User: The target is a winged helix-turn-helix domain-containing protein from Campylobacter concisus, possibly a single domain of it.

Target: MRKDDEVIYLGKKESQLLEILCKNSPHIVTYDEIDHRLYKNETLSQDRIRSLVREIRAKIPTICLKTVRGTGYKVE

Starting minibinder: SKKLEEEENDDDDDDDDDFKVLIRLLEAVLERPKKNKSKSVIPLIKNIIQIAADRFPDDVKKELKKIAKEAKTKKELRKILKKVLKILKKLVN

The two are predicted to dock like this:
């Protein structure tokens, strides 16, 4: 438990992604929907979304955030 | 055009200071089905409360983190989360 004295800062895009996933839980949110909601379909690449997911998992290690390959992500 | 000089994220960034984004996240967490059987729900809510608590003065922050760490049930944690949300909404207003 190393979080007692650390300040964990959740970025704006990270918070928005987590909001989307929680709002639609437990259903999968597709890559295209995430890209549309966060980046207005301008990313053309899943790398930005993957980086957001990595940061969320690091900052909230207890989260049940699942990758569904080829489709998108979900929070259970 | 003046509208084009505003950031293209007006639809996404309308009101977008960190508190308003955090408020939306907390509301989304509360809206999750109460019957969700995932064992991660309790630790998830604890982590989210602790993240939100970092926005508060040290004495309130420490008390919120203590209460969230000690809580054992989803009902207790949802109650704490509602309190945090109420405080955050006052700060935005």
């Amino acid at each position: 438990m190393r979080k007692d004295d650390e300040v964990i800062y959740l970025g704006k895009k990270e918070s928005q992604l987590l909001e989307i996933l929680c709002k639609n839980s437990p259903h999968i949110v597709t890559y295209d929907e995430i890209d549309h909601r966060l980046y207005k379909n301008e990313t053309l690449s899943q790398d930005r979304i993957r980086s957001l997911v990595r940061e969320i998992r690091a900052k909230i290690p207890t989260i049940c955030l699942k990758t569904v390959r080829g489709t998108g992500y979900k929070v259970e | 055009s003046k509208k084009l000089e505003e950031e293209e994220n007006d639809d996404d960034d309308d009101d977008d200071d960190d508190f308003k984004v955090l408020i939306r996240l907390l509301e989304a967490v509360l809206e999750r089905p109460k019957k969700n059987k995932s064992k991660s729900v309790i630790p998830l809510i604890k982590n989210i409360i602790q993240i939100a608590a970092d926005r508060f003065p040290d004495d309130v922050k420490k008390e919120l983190k203590k209460i969230a760490k000690e809580a054992k049930t989803k009902k207790e944690l949802r109650k704490i989360l509602k309190k945090v949300l109420k405080i955050l909404k006052k700060l935005v207003n």

Where do they meet?

Model: Binder helix 2 lies against target K12, S15, L18 and E19, and R32 in the following loop reaches target C22 and E76. Binder helix 3 covers a largely hydrophobic target patch of V7, I8, L10, I60, T62 and I63. Every structure and effect on binding here is computed, not measured.

User: What do D to G at position 13 and I to D at position 51 do?

Model: They are predicted to weaken binding greatly, so the start remains the running best. No reliable complex emerges. Binder D13, in a loop, only grazes target K12, whereas I51 rests on target I8, L10 and I60. Burying a charge there is the likelier cause.

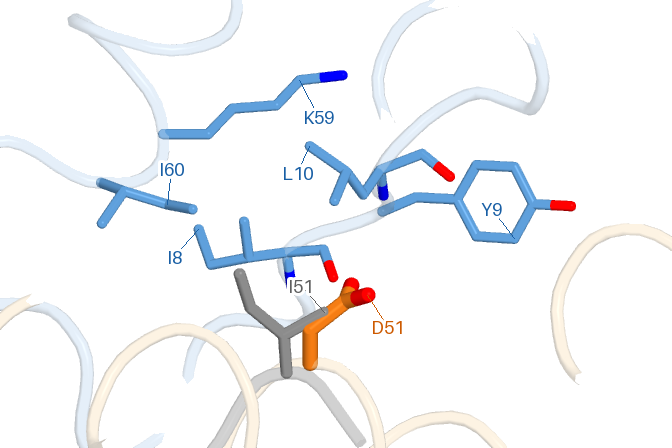
I to D at position 51, overlaid on the earlier pose near target I8, L10 and I60, with the old side chain gray, the new orange and target residues blue. In every panel, a dashed line is a polar contact in that particular model; the text counts only contacts that most of the models share.

User: And S to L at position 40 with R to S at position 55?

Model: Predicted binding is reduced, and neither is kept. On binder helix 3, L40 gains contact with target E76, while S55 loses arginine's faint touch on target Y9 and L10. The binder also shifts, obscuring the cause.

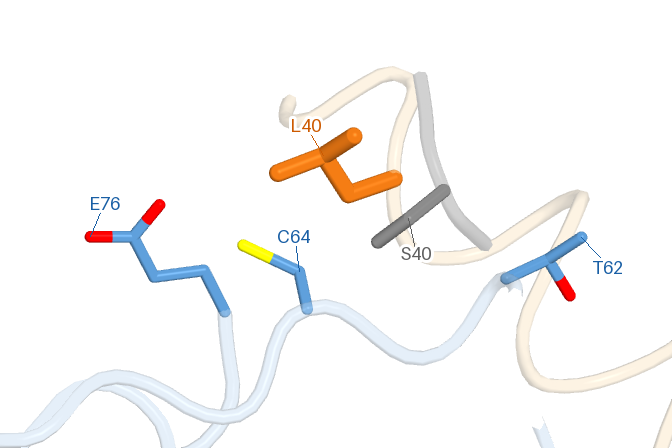
S to L at position 40, with target T62, C64 and E76.

User: What about A to R at position 28 and K to Y at position 65?

Model: This candidate is computed to be highly unfavorable and is dropped, with no dependable placement. Binder A28 sits against target E19, while K65 on helix 4 only brushes target E6. Arginine may be too bulky for alanine's space.

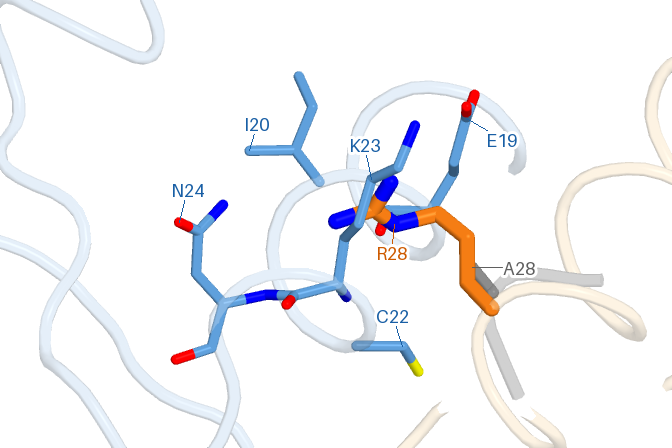
A to R at position 28, overlaid on the earlier pose near target E19, C22 and K23.

User: How does L to F at position 44 fare?

Model: It is predicted to strengthen binding and becomes the running best. On binder helix 3, leucine contacts target I63; phenylalanine also reaches C22 and I60. The larger ring probably fills this hydrophobic patch better.

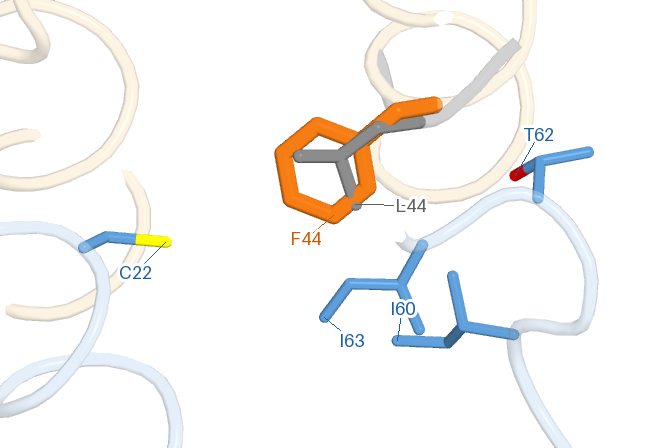
L to F at position 44, with target C22, I60 and I63.

User: And V to A at position 21 with S to H at position 40?

Model: Predicted binding is improved, and both carry forward. Binder A21 keeps target K12 but releases S15, and binder L25 loses target E19. Binder H40 settles against target C64, which serine only skims. That added packing may help, but neither mutation is tested alone.

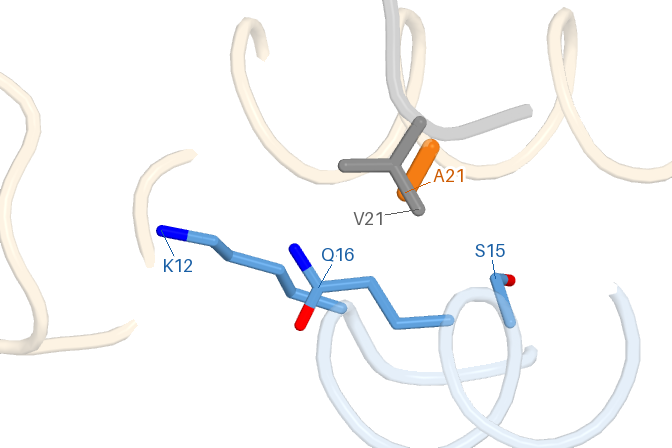
V to A at position 21, with target K12, S15 and Q16.

User: What about E to K at position 6 and A to G at position 28?

Model: The pair is computed to be unfavorable and is discarded. Binder position 6, on helix 1, stays off the target. Binder A28 nestles against target E19 and K23, while glycine merely grazes C22 and K23. Binder E31 gains target K23, but binder R32 loses a hydrogen bond to target S25.

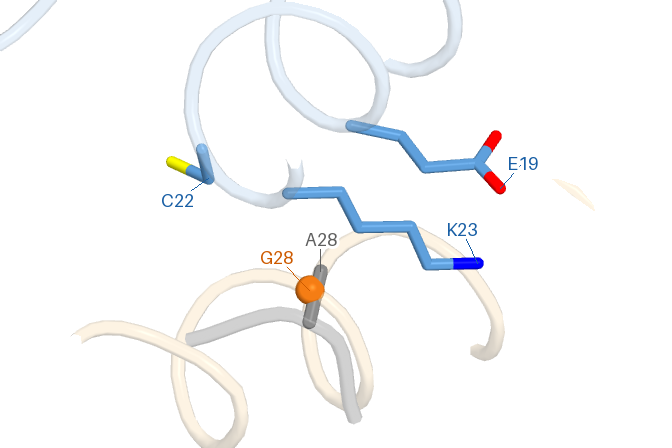
A to G at position 28, with target E19, C22 and K23.

User: And K to N at position 2 with E to K at position 6?

Model: Predicted binding is essentially unchanged, so the running best stands. Neither of these helix 1 positions holds a target contact before or after.

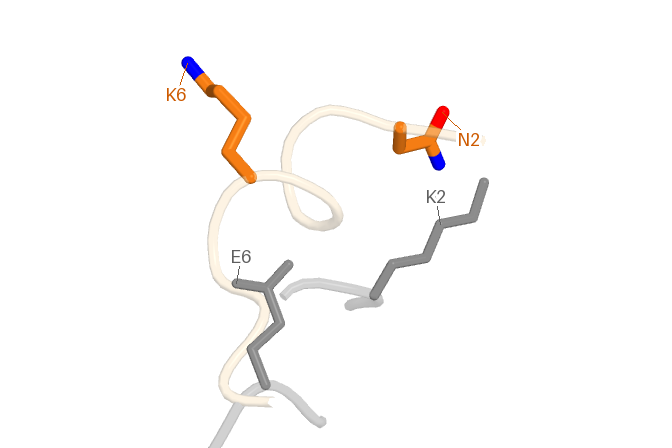
K to N at position 2 and E to K at position 6, with the old binder overlaid on the new pose.

User: What of E to K at position 6 with E to D at position 31?

Model: The candidate is computed to be roughly neutral and is not kept. Neither binder position steadily engages the target, so reversing one charge and shortening the other side chain probably matter little.

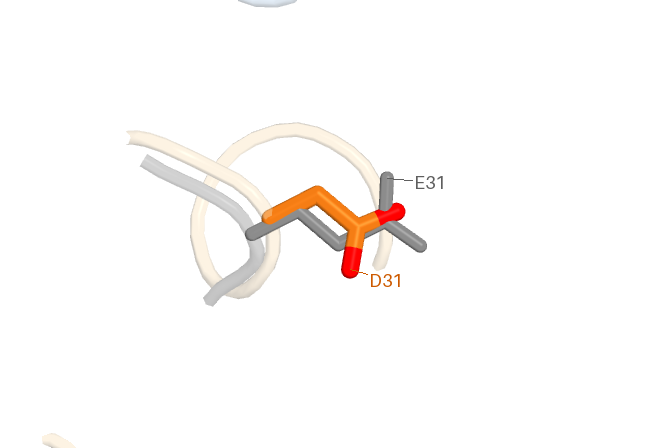
E to D at position 31, with no target residue near enough to draw.

User: And A to G at position 28 alone?

Model: It is predicted to weaken binding, so alanine stays. Packing against target E19 and K23 again fades, although binder K65 gains a hydrogen bond to the target D4 backbone. Alanine's methyl group probably supplies a close fit, and glycine may also loosen helix 2.

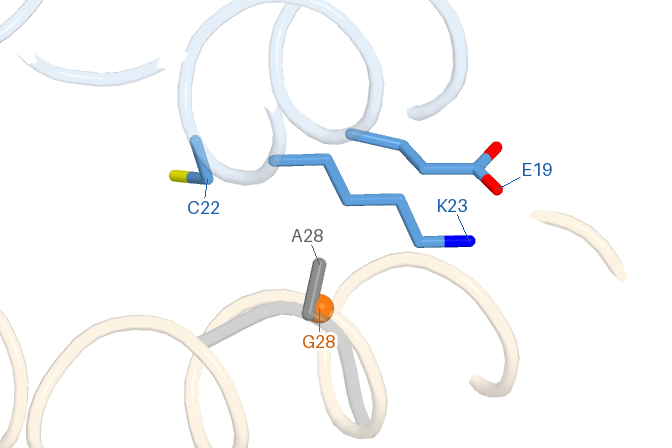
A to G at position 28, beside target E19, C22 and K23.

User: What do D to E at position 17 and D to N at position 54 do?

Model: They are computed to be favorable and join the running best. On binder helix 2, E17 gives up aspartate's salt bridge to target K12. On helix 3, N54 retains target V7 and Y9 and adds a hydrogen bond to the I8 backbone, while binder I51 gains target Y9. An amide can both donate and accept hydrogen bonds, which may suit this loop, though the credit cannot be divided.

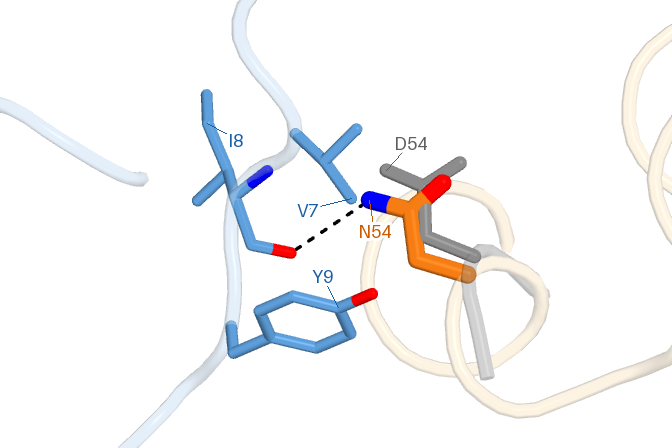
D to N at position 54, with target V7, I8 and Y9.

User: How about L to Q at position 25?

Model: Predicted binding is sharply reduced, with no credible bound arrangement, and leucine stays. From binder helix 2, L25 presses against target S15 and L18. A polar amide there probably sheds water without finding compensating partners.

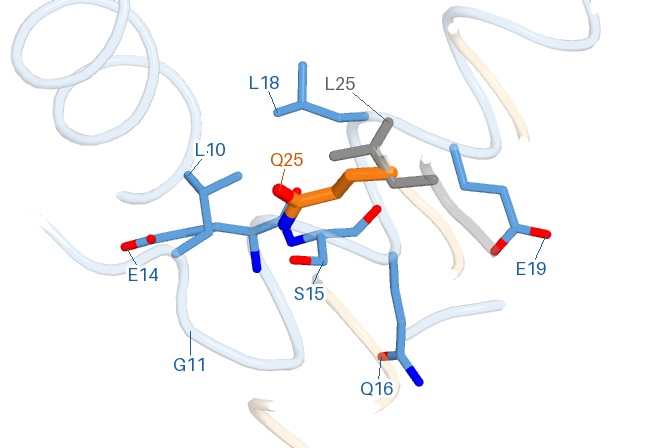
L to Q at position 25, overlaid on the earlier pose near target S15 and L18.

User: And D to H at position 18 with R to L at position 32?

Model: Predicted binding is about the same, and neither is adopted. On binder helix 2, H18 keeps the hydrogen bond to the target K12 backbone and adds packing against G11 and K12. Binder L32 loses arginine's hydrogen bonds to target S25 and E76, and binder R24 loses its salt bridge to target E19. New bonds from binder K35 and N36 to the target backbone may compensate.

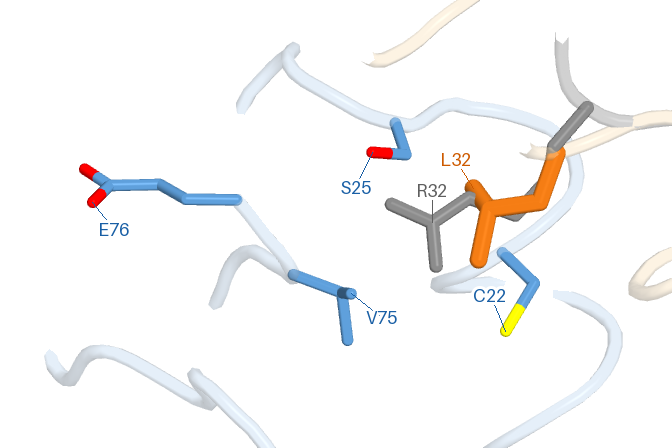
R to L at position 32, with target C22, S25 and E76.

User: What about L to Y at position 22 and R to Y at position 32?

Model: They are predicted to weaken binding and are dropped. On binder helix 2, Y22 leans on target L10, which leucine hardly reaches. Binder Y32 spreads over target C22, S25, V75 and E76 but loses the S25 hydrogen bond, and binder R55 loses its bond to the target L10 backbone. Those losses may outweigh the added contacts.

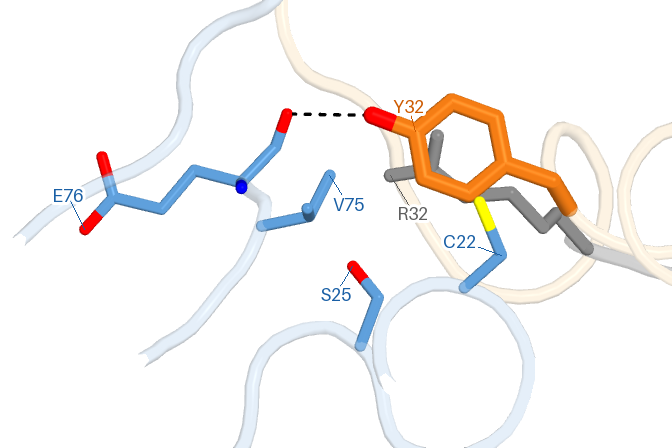
R to Y at position 32, with target C22, S25, V75 and E76.

User: And E to K at position 6 alone?

Model: It is computed to be about neutral, leaving the running best in place. Neither side chain makes lasting contact with the target.

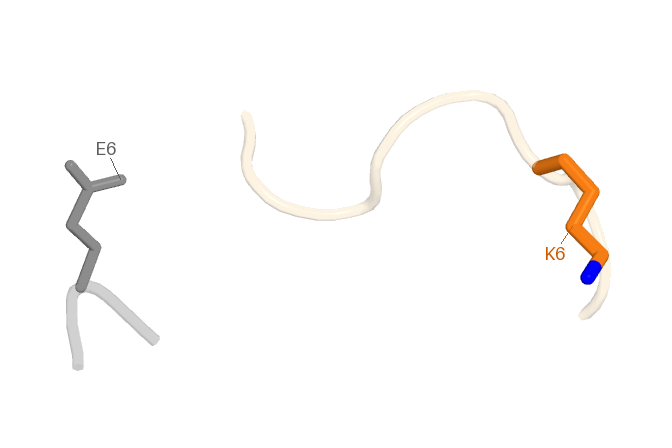
E to K at position 6, with the old binder overlaid on the new pose.

User: What of L to I at position 22 with F to R at position 44?

Model: Predicted binding is greatly reduced, and the candidate is discarded without a reliable pose. Binder L22 only skims target L10 and S15, whereas F44 lies against target C22, I60 and I63. A charge in that hydrophobic patch is the likelier problem.

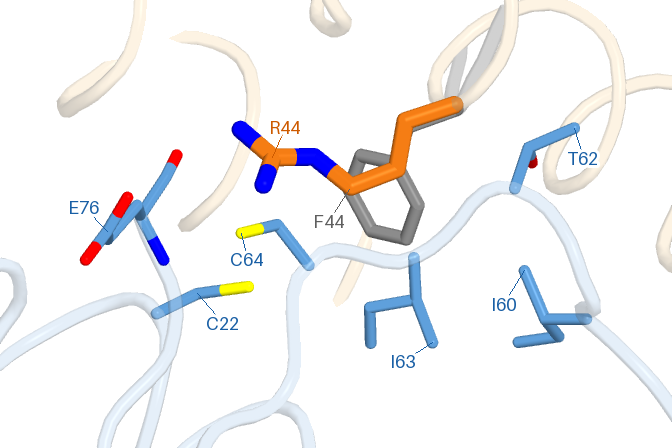
F to R at position 44, overlaid on the earlier pose near target C22, I60 and I63.

User: And L to H at position 25 with H to E at position 40?

Model: The pair is computed to be strongly unfavorable and is not kept. No trustworthy complex forms. The mutations replace binder L25, against target S15 and L18, and binder H40, against target C64. As with glutamine, polarity at 25 may be costly, though E40 could contribute.

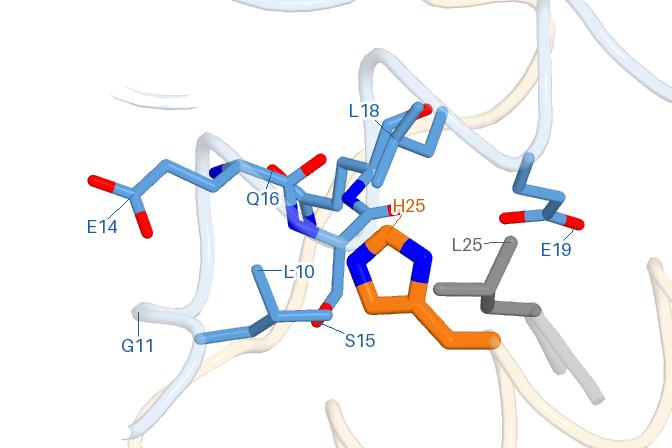
L to H at position 25, overlaid on the earlier pose near target S15 and L18.

User: How about K to N at position 2 with D to H at position 18?

Model: Predicted binding hardly moves, so neither carries forward. Binder N2 stays clear of the target. Binder H18 trades the backbone hydrogen bond to target K12 for packing against G11 and K12, perhaps an even exchange.

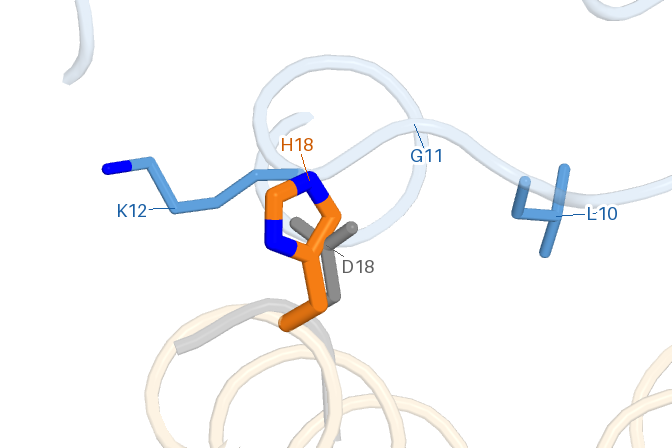
D to H at position 18, with target L10, G11 and K12.

User: And E to S at position 31 with I to T at position 51?

Model: Predicted binding is effectively unchanged, and the running best stands. Binder S31 loses a faint touch on target K23. Binder T51 loses target Y9 but retains I8, L10 and I60. Threonine is uncharged and branched like isoleucine, which may explain why this candidate fares better than the one with aspartate.

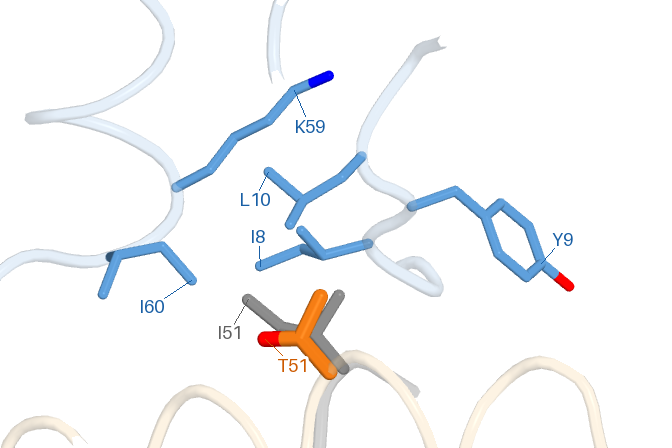
I to T at position 51, with target I8, Y9, L10 and I60.

User: Which design is best overall?

Model: The one combining L to F at position 44, V to A at position 21, S to H at position 40, D to E at position 17 and D to N at position 54. Its predicted binding is greatly improved over the start, and its interface is confidently modelled.

Best design: SKKLEEEENDDDDDDDEDFKALIRLLEAVLERPKKNKSKHVIPFIKNIIQIAANRFPDDVKKELKKIAKEAKTKKELRKILKKVLKILKKLVN

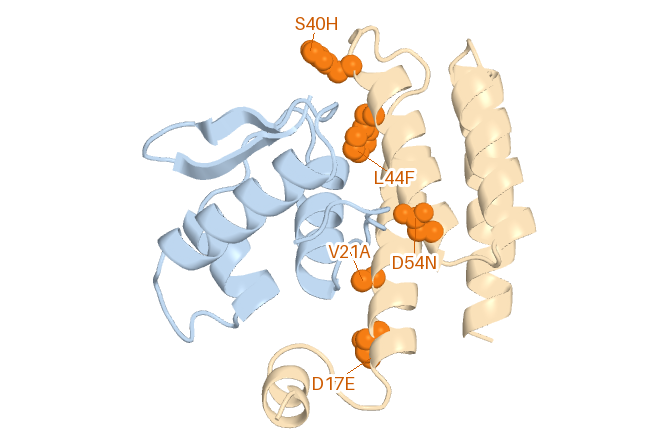
The final complex, with the target pale blue, the binder pale orange and side chains differing from the start as orange spheres.

User: What does this target want from a binder?

Model: The predictions favor a hydrophobic center: binder F44 against target C22, I60 and I63, binder L25 against target S15 and L18, and an uncharged, branched side chain at 51 against target I8, L10 and I60. Position 28 suits alanine, close against target E19 and K23.

Around that center, the favored design has binder H40 on target C64, a salt bridge from binder R24 to target E19, and hydrogen bonds from binder N47, N54 and R55 to target T62, I8 and L10, respectively. None of these is tested alone. Binder positions 2, 6, 18 and 31 tolerate the substitutions tried.

The predictions argue against polar residues at 25 and glycine at 28 and, less certainly because the mutations come paired, against charge at 44 or 51 and bulk at 28.